The target is a bacterial alkylphosphonate uptake protein.

Target sequence: METKDCNGNILQAGDTVQPIKDLAVKGSSQVFKKGEAIKKIRLTDDPELVEIKGVYLRTEFLKKRK

Starting antibody Fv, with heavy (HC) and light (LC) chains each numbered sequentially: VH: QVQLVQSGAEVKKPGASVKVSCKASGYTFTYSTMHWVRQAPGQGLEWMGYIYIRSGDTKYAQNFQDRVTMTRDTSISTAYMELSRLRSDDTAVYYCARSSIIVNDLNDKVYWGQGTTVTVSS VL: DIVMSQSPSSLSASVGDRVTITCKSSQSLLDSSNGINFLAWYQQKPGKSPKLLIYWASTLESGVPDRFSGSGSGTDFTLTISSLQPEDFATYYCQQEYNGNTFGQGTKLEIK

Backbone model:
């Protein structure tokens, strides 16, 4: 299955994405702000998840940047 | 169902090391952080550090930086905490605790092991 | 490390009482860019592992009764139990999640 952003655009390793809302996880002060460029994403075995810096983001909350 | 099952009680002498294990089941082990927290008898909770399971990267509390090592073996879904150069005030119950590192994870609850009693006495 | 101070260290109350516990951090736990306060509250009963009640200062963990609430920002935080129940007899800890995960010293709640 292909990994897709919130608009159905295909995501590939190395792509840049941006969150459509602020994203945070319990137990960590790491936050990805809405609209922040998140560069050099990595794909995972789960097409609903991408990885950056050891944190997993759901693609439904991400928009591909050109 | 999520379980964290820790290794059994240990009795150690001052100067020795102890290695506590925490076996995880019921979730994707590599999509998580494992924390270690201890509690001396009659005392409060003391955070020792955490490990990112996939990468193996760690962050240790300052008090433990020079004595603690946190590792994992993803092939058996087990995290480890080793504390060296033990002294009597290291007597405590040691807990592992899992946090998800997936934003908006459907299973984002924090889960705790049952605790492992380590007694350090001469 | 960020130091967390709780008060009181212990208290007694009756079923039905409103109870407040305070927590103060040595540094601000607020990320002003997103408005999140990285403060959690835990409950621990004797002989049992801790249980998360509240995270991000005021967000209730799923399955936690709504008589528990959290408030505060920056360095000063409060846990409130609006109508104390017999099962709320426990020790309560705040925990900062801003830099590391240090705990307050705890507040023992005894039911009269």
């Amino acid at each position: 299955m292909e990994t897709k952003d919130c608009n159905g655009n295909i995501l590939q390793a190395g792509d840049t994405v941006q969150p459509i809302k602020d994203l945070a996880v319990k137990g960590s002060s790491q936050v990805f702000k809405k609209g922040e460029a998140i560069k050099k994403i990595r794909l995972t075995d789960d097409p609903e998840l991408v990885e950056i810096k050891g944190v997993y983001l759901r693609t439904e909350f991400l928009k591909k940047r050109k | 169902q999520v379980q964290l099952v820790q290794s059994g009680a240990e009795v150690k002498k001052p100067g020795a090391s102890v290695k506590v294990s925490c076996k995880a089941s019921g979730y994707t082990f590599t999509y998580s952080t494992m924390h270690w927290v201890r509690q001396a008898p009659g005392q409060g909770l003391e955070w020792m550090g955490y490990i990112y399971i996939r990468s193996g990267d760690t962050k240790y509390a300052q008090n433990f930086q020079d004595r603690v090592t946190m590792t994992r073996d993803t092939s058996i879904s087990t995290a480890y905490m080793e504390l060296s150069r033990l002294r009597s005030d290291d007597t405590a119950v040691y807990y592992c605790a899992r946090s998800s590192i997936i934003v908006n994870d459907l299973n984002d609850k924090v889960y705790w092991g049952q605790g492992t009693t380590v007694t350090v006495s001469s | 490390d960020i130091v967390m101070s709780q008060s009181p260290s212990s208290l007694s109350a009756s079923v039905g009482d409103r109870v407040t516990i305070t927590c103060k951090s040595s540094q601000s736990l607020l990320d002003s860019s997103n408005g999140i306060n990285f403060l959690a509250w835990y409950q621990q009963k004797p002989g049992k592992s801790p249980k998360l009640l509240i995270y991000w200062a005021s967000t209730l963990e799923s399955g936690v009764p709504d008589r528990f609430s959290g408030s505060g920002s920056g360095t000063d935080f409060t846990l409130t139990i609006s109508s104390l129940q017999p099962e709320d007899f426990a020790t309560y800890y705040c925990q900062q999640e801003y830099n590391g995960n240090t705990f307050g010293q705890g507040t023992k709640l005894e039911i009269k």

All structures and binding outcomes here were predicted by computer, and none was measured.

The first variant was HC V103P, in CDR-H3, where valine lay against target Leu23 and Leu57 and shared a backbone hydrogen bond with Tyr56. It was predicted to bind better than the start and became the reference. Proline gave up that bond but added target Ala24 and Val25, and LC Glu97 gained a hydrogen bond to the target Gly27 backbone. The broader nonpolar contact probably outweighed the loss.

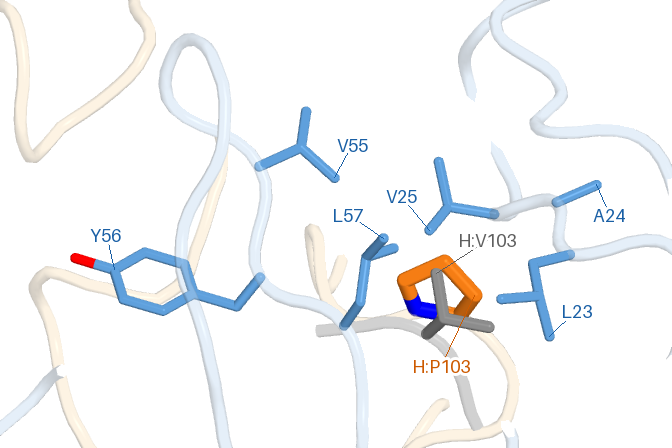
HC V103P, with the old side chain gray, the new one orange, and target Leu23 to Val25 and Val55 to Leu57 blue. The close-ups each come from a single predicted structure, whose polar contacts are dashed; the text goes by what most predictions agree on, which may be fewer bonds.

LC Y98L replaced a CDR-L3 tyrosine whose backbone hydrogen-bonded to target Ser29. The prediction was essentially unchanged, and the reference stood. Leucine kept the bond, as might be expected of a main-chain contact.

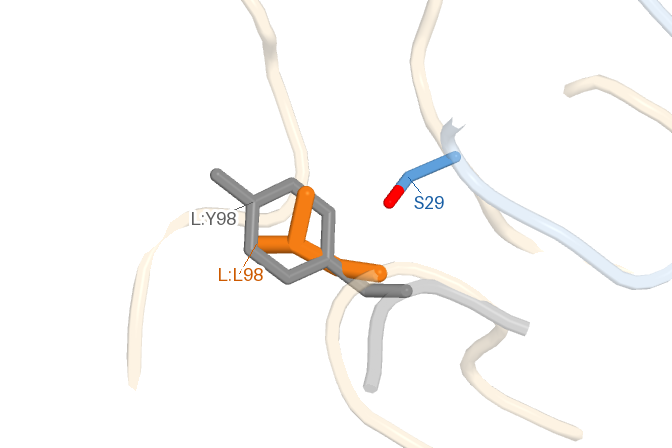
LC Y98L beside target Ser29.

In HC I102E, the residue changed was a CDR-H3 isoleucine resting on target Leu49 and Tyr56. The calculation strongly disfavored it. No reliable complex was modelled, so any reason is an inference, but burying a carboxylate against this nonpolar patch would be costly.

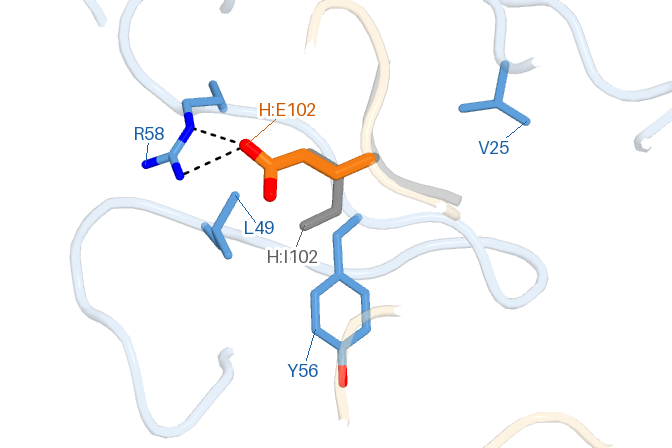
HC I102E with target Val25, Leu49, Tyr56 and Arg58.

HC L106P/LC S33Y changed a CDR-H3 leucine that grazed target Arg58 and a CDR-L1 serine whose backbone bonded to target Lys33. The pair came out level with the reference in the prediction and was not kept. Proline settled against Arg58 and tyrosine against Lys33, with no evident net benefit.

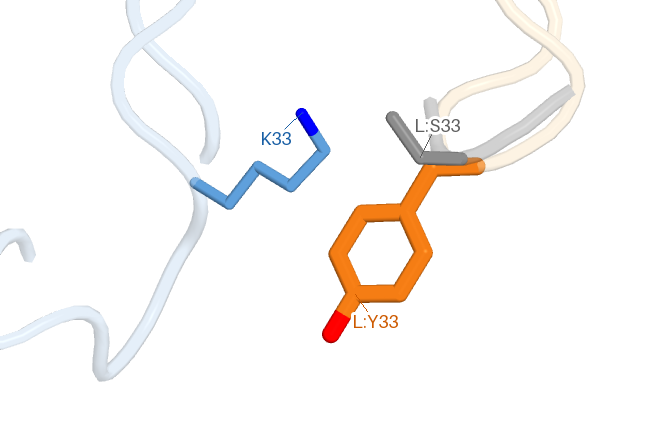
LC S33Y beside target Lys33.

HC I101A shortened a CDR-H3 residue that met target Tyr56 through both packing and a backbone hydrogen bond. This variant came out far ahead in the prediction and became the reference. Alanine kept only the backbone bond. HC His35 now reached target Gly27, and HC Tyr50 and Tyr52 reached target Ser28, while HC Arg54 lost its salt bridge to target Glu51 and its hydrogen bond to Tyr56. Removing bulk may have let the heavy chain sit closer to the target's Gly27 loop.

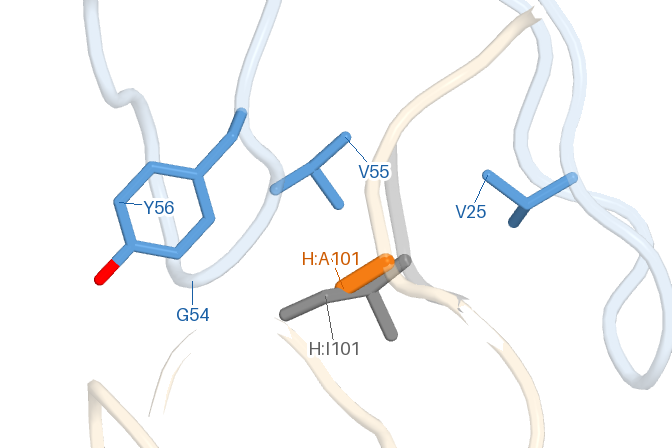
HC I101A with target Val25, Gly54, Val55 and Tyr56.

HC V110Y/LC I36R altered two marginal contacts, a CDR-H3 valine near target Lys26 and a CDR-L1 isoleucine near target Ala24 and Val31. Predicted binding was much worse. Tyrosine hydrogen-bonded to the target backbone at Lys26 and Gly27, and arginine only brushed Ala24. HC Asn104 gained bonds to Ala24, but HC His35, Tyr50 and Tyr52 lost their hold on target Gly27 and Ser28. The larger side chains may have displaced that loop, though neither could be blamed alone.

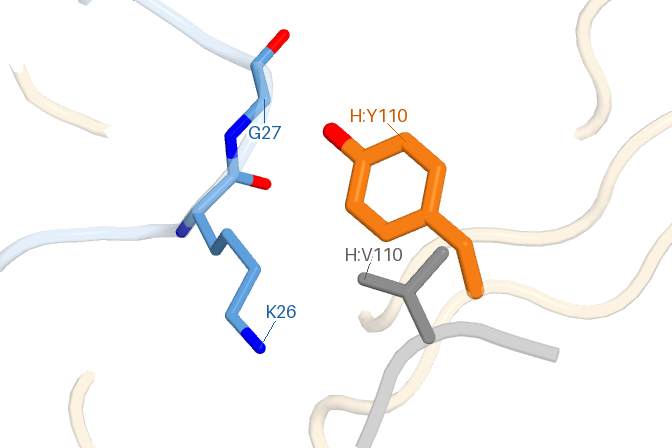
HC V110Y with target Lys26 and Gly27.

HC P103M replaced the proline lying among target Leu23, Ala24, Val25, Val55 and Leu57. The calculation had no real preference, so proline stayed. Methionine extended to target Gln30, Val31 and Phe32 and restored the backbone bond to Tyr56, while HC Tyr50 and Tyr52 let go of target Ser28. These and other shifts seemed to cancel.

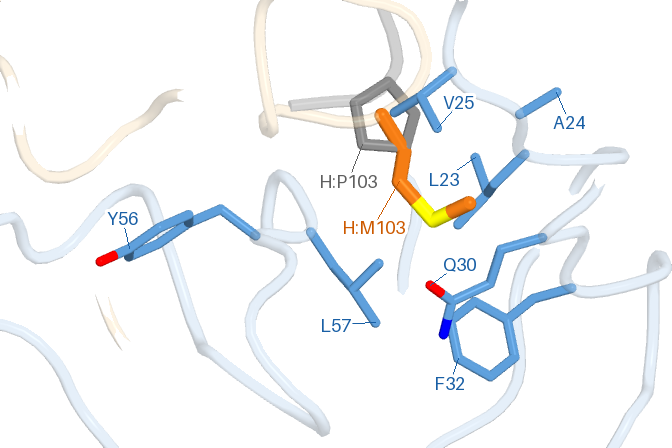
HC P103M with target Leu23 to Val25, Gln30, Phe32, Tyr56 and Leu57.

Next came HC R54Q/LC E61R. The CDR-H2 arginine lay against target Glu51, Gly54 and Tyr56, near the like charge of Arg42, and the CDR-L2 glutamate formed a salt bridge with target Lys26. The variant fell far behind in the prediction. It gave no trustworthy structure to inspect. Repulsion between the new arginine and Lys26 was plausible, but could not be separated from the loss of HC Arg54.

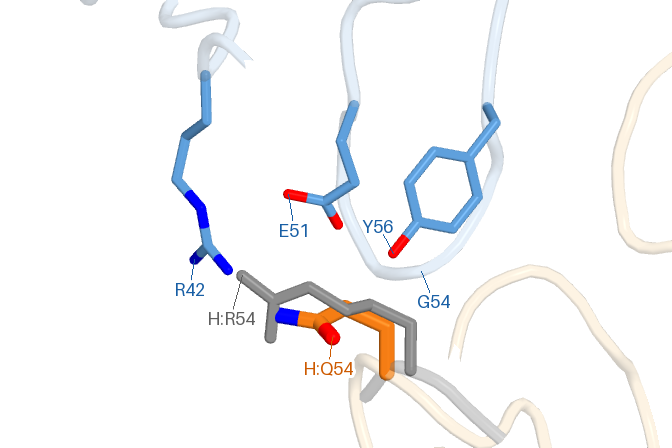
HC R54Q with target Arg42, Glu51, Gly54 and Tyr56.

HC I102W put tryptophan where isoleucine contacted target Leu49, Tyr56 and Arg58. It was predicted to bind far worse, and the complex could not be placed with confidence. Together with the glutamate result, this suggested a site that needs both nonpolar character and moderate size.

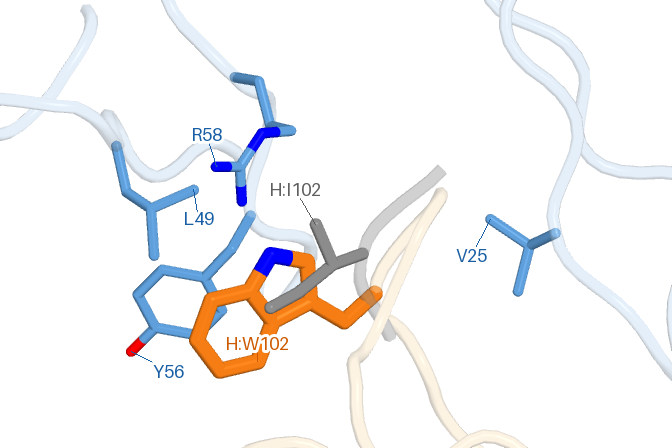
HC I102W with target Val25, Leu49, Tyr56 and Arg58.

LC Y98F removed the hydroxyl from the tyrosine whose backbone bonded to target Ser29. The prediction hardly moved, and tyrosine was retained. The bond persisted with phenylalanine as it had with leucine, so the side chain appeared to matter little.

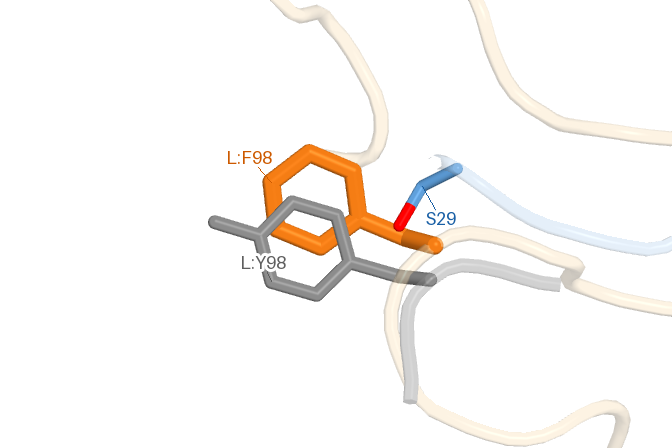
LC Y98F beside target Ser29.

HC Y31E/N104T changed a CDR-H1 tyrosine on target Leu49 and Tyr56 and a CDR-H3 asparagine on target Phe61. The pair was disfavored by the calculation. Glutamate formed a salt bridge with target Arg58 but sat near the negative Asp46, and threonine made a backbone bond with target Ala24. HC His35, Tyr50 and Tyr52 lost their contacts with target Gly27 and Ser28. Giving up aromatic packing may have contributed, although neither change was tested alone.

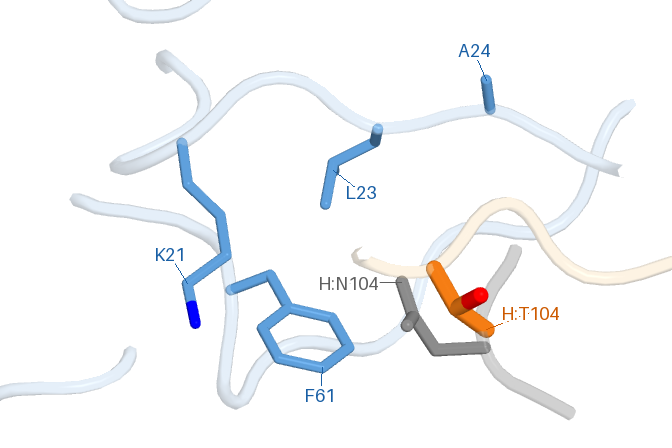
HC N104T with target Lys21, Leu23, Ala24 and Phe61.

HC S55T added a methyl group to a CDR-H2 serine just within reach of target Lys53 and Gly54. The calculation favored it, making it the reference. Threonine rested against Lys53, while HC Tyr52 lost its contacts with target Ser28 and Val55. The methyl probably filled a little space along the lysine.

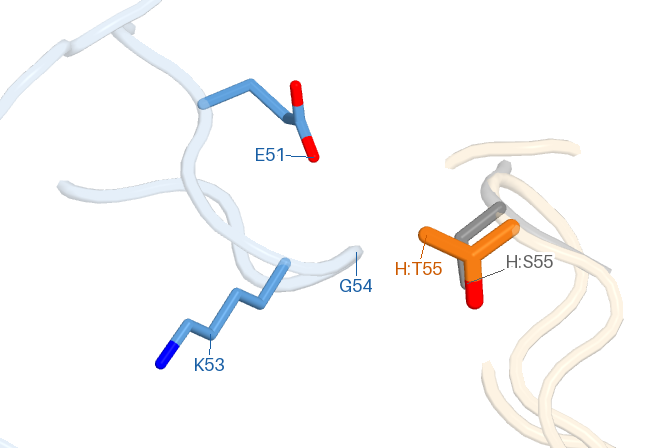
HC S55T with target Glu51, Lys53 and Gly54.

HC S100N enlarged a CDR-H3 serine that scarcely met target Val25. It came out far behind in the prediction. Asparagine made no more contact than serine, while HC His35 lost target Gly27 and LC Trp56 lost Val25. Its own contacts did not explain so large a drop; a small residue may be needed to shape CDR-H3.

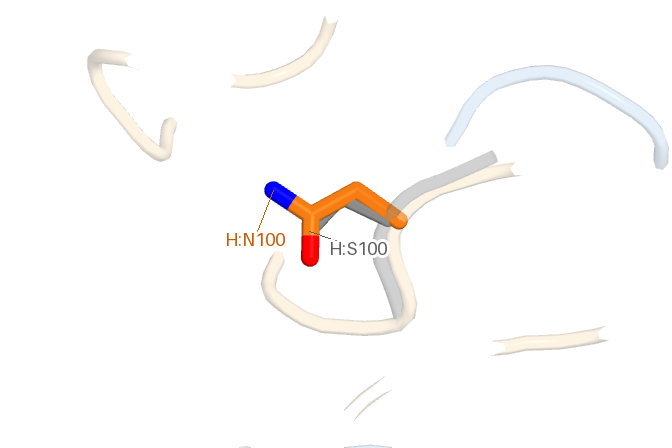
HC S100N, with no target residue near enough to be drawn.

LC F38T replaced a CDR-L1 phenylalanine lying on target Ser28 and Ser29. This change was heavily disfavored by the calculation. Threonine still touched both serines, but HC His35, HC Thr55 and LC Trp56 lost target Gly27, Lys53 and Val25, respectively, as CDR-H3 picked up other contacts. The ring may have helped set the orientation of the whole Fv.

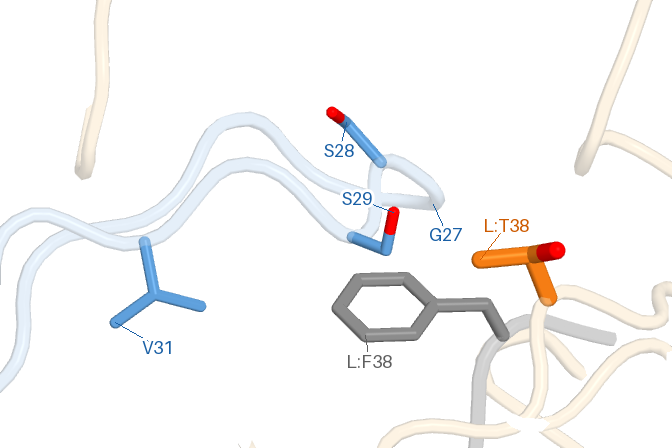
LC F38T with target Gly27, Ser28, Ser29 and Val31.

HC S99Y/LC N34S changed a CDR-H3 serine that skimmed target Lys26 and a CDR-L1 asparagine that skimmed target Asp22 and Val31. The variant was predicted to bind better and became the reference. Tyrosine lay against Lys26 and Gly27, and the new serine against Val31. An aromatic ring suits a lysine's aliphatic stem and an exposed glycine, but either change could have supplied the gain.

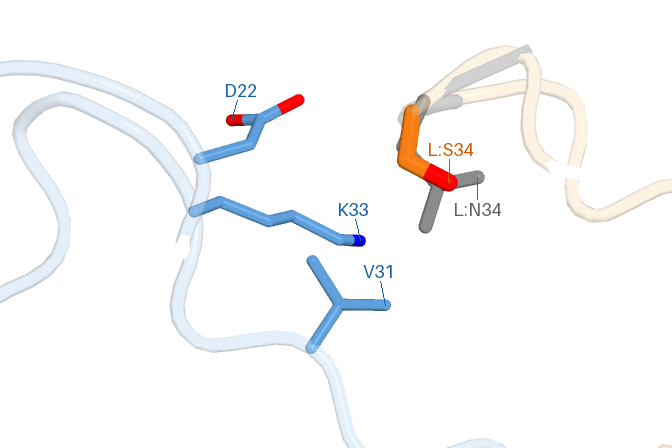
LC N34S with target Asp22, Val31 and Lys33.

LC E61T replaced the glutamate paired with target Lys26. Predicted binding was about the same, and the reference stood. Threonine made no lasting target contact, and HC Asn104 shifted from target Arg58 and Phe61 to Leu23 and Ala24. The salt bridge seemed dispensable, so the earlier drop with HC R54Q/LC E61R more likely reflected the reversed charge, the heavy-chain change, or both.

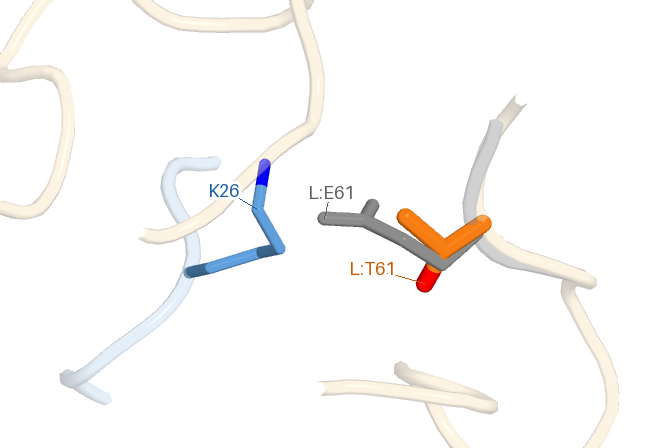
LC E61T beside target Lys26.

The best design carried HC S55T/S99Y/I101A/V103P and LC N34S. It was predicted to bind far better than the start, with a confidently modelled interface.

Its sequence: VH: QVQLVQSGAEVKKPGASVKVSCKASGYTFTYSTMHWVRQAPGQGLEWMGYIYIRTGDTKYAQNFQDRVTMTRDTSISTAYMELSRLRSDDTAVYYCARYSAIPNDLNDKVYWGQGTTVTVSS VL: DIVMSQSPSSLSASVGDRVTITCKSSQSLLDSSSGINFLAWYQQKPGKSPKLLIYWASTLESGVPDRFSGSGSGTDFTLTISSLQPEDFATYYCQQEYNGNTFGQGTKLEIK

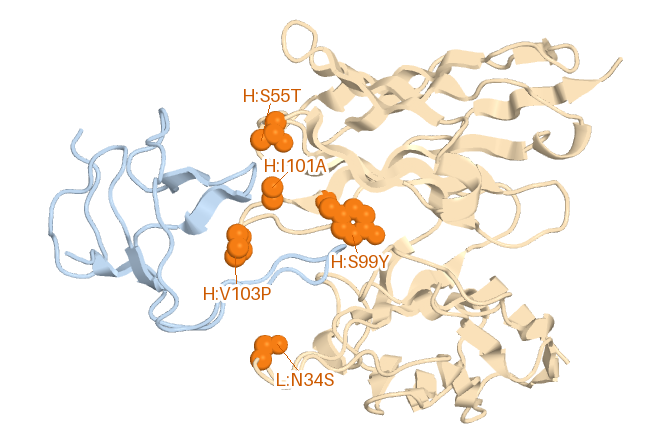
The final complex, with the target pale blue, the binder pale orange and side chains that differ from the start as orange spheres.

The predictions favored a binder whose CDR-H3 engaged both the target strand around Tyr56 and the target loop from Leu23 to Ser29. This called for small residues at HC Ser100 and Ala101, the latter bonding to Tyr56 through its backbone, and a medium-sized nonpolar HC Ile102 on target Leu49 and Tyr56. At HC 103, proline or methionine covered the target's hydrophobic patch around Leu23 and Leu57 about equally well.

Around this core, the calculation preferred HC Thr55 on target Lys53 and the aromatic LC Phe38 on target Ser28 and Ser29. Support for HC Tyr31, HC Arg54, HC Tyr99 and LC Ser34 came only from paired changes. LC 98 accepted leucine or phenylalanine, and LC 61 accepted threonine.

The predictions argued against glutamate or tryptophan at HC 102, extra bulk at HC 100 or 101, and loss of the ring at LC 38. Several disfavored variants gained local contacts while separating HC His35 from target Gly27, which suggested that keeping this loop seated mattered more than adding individual bonds.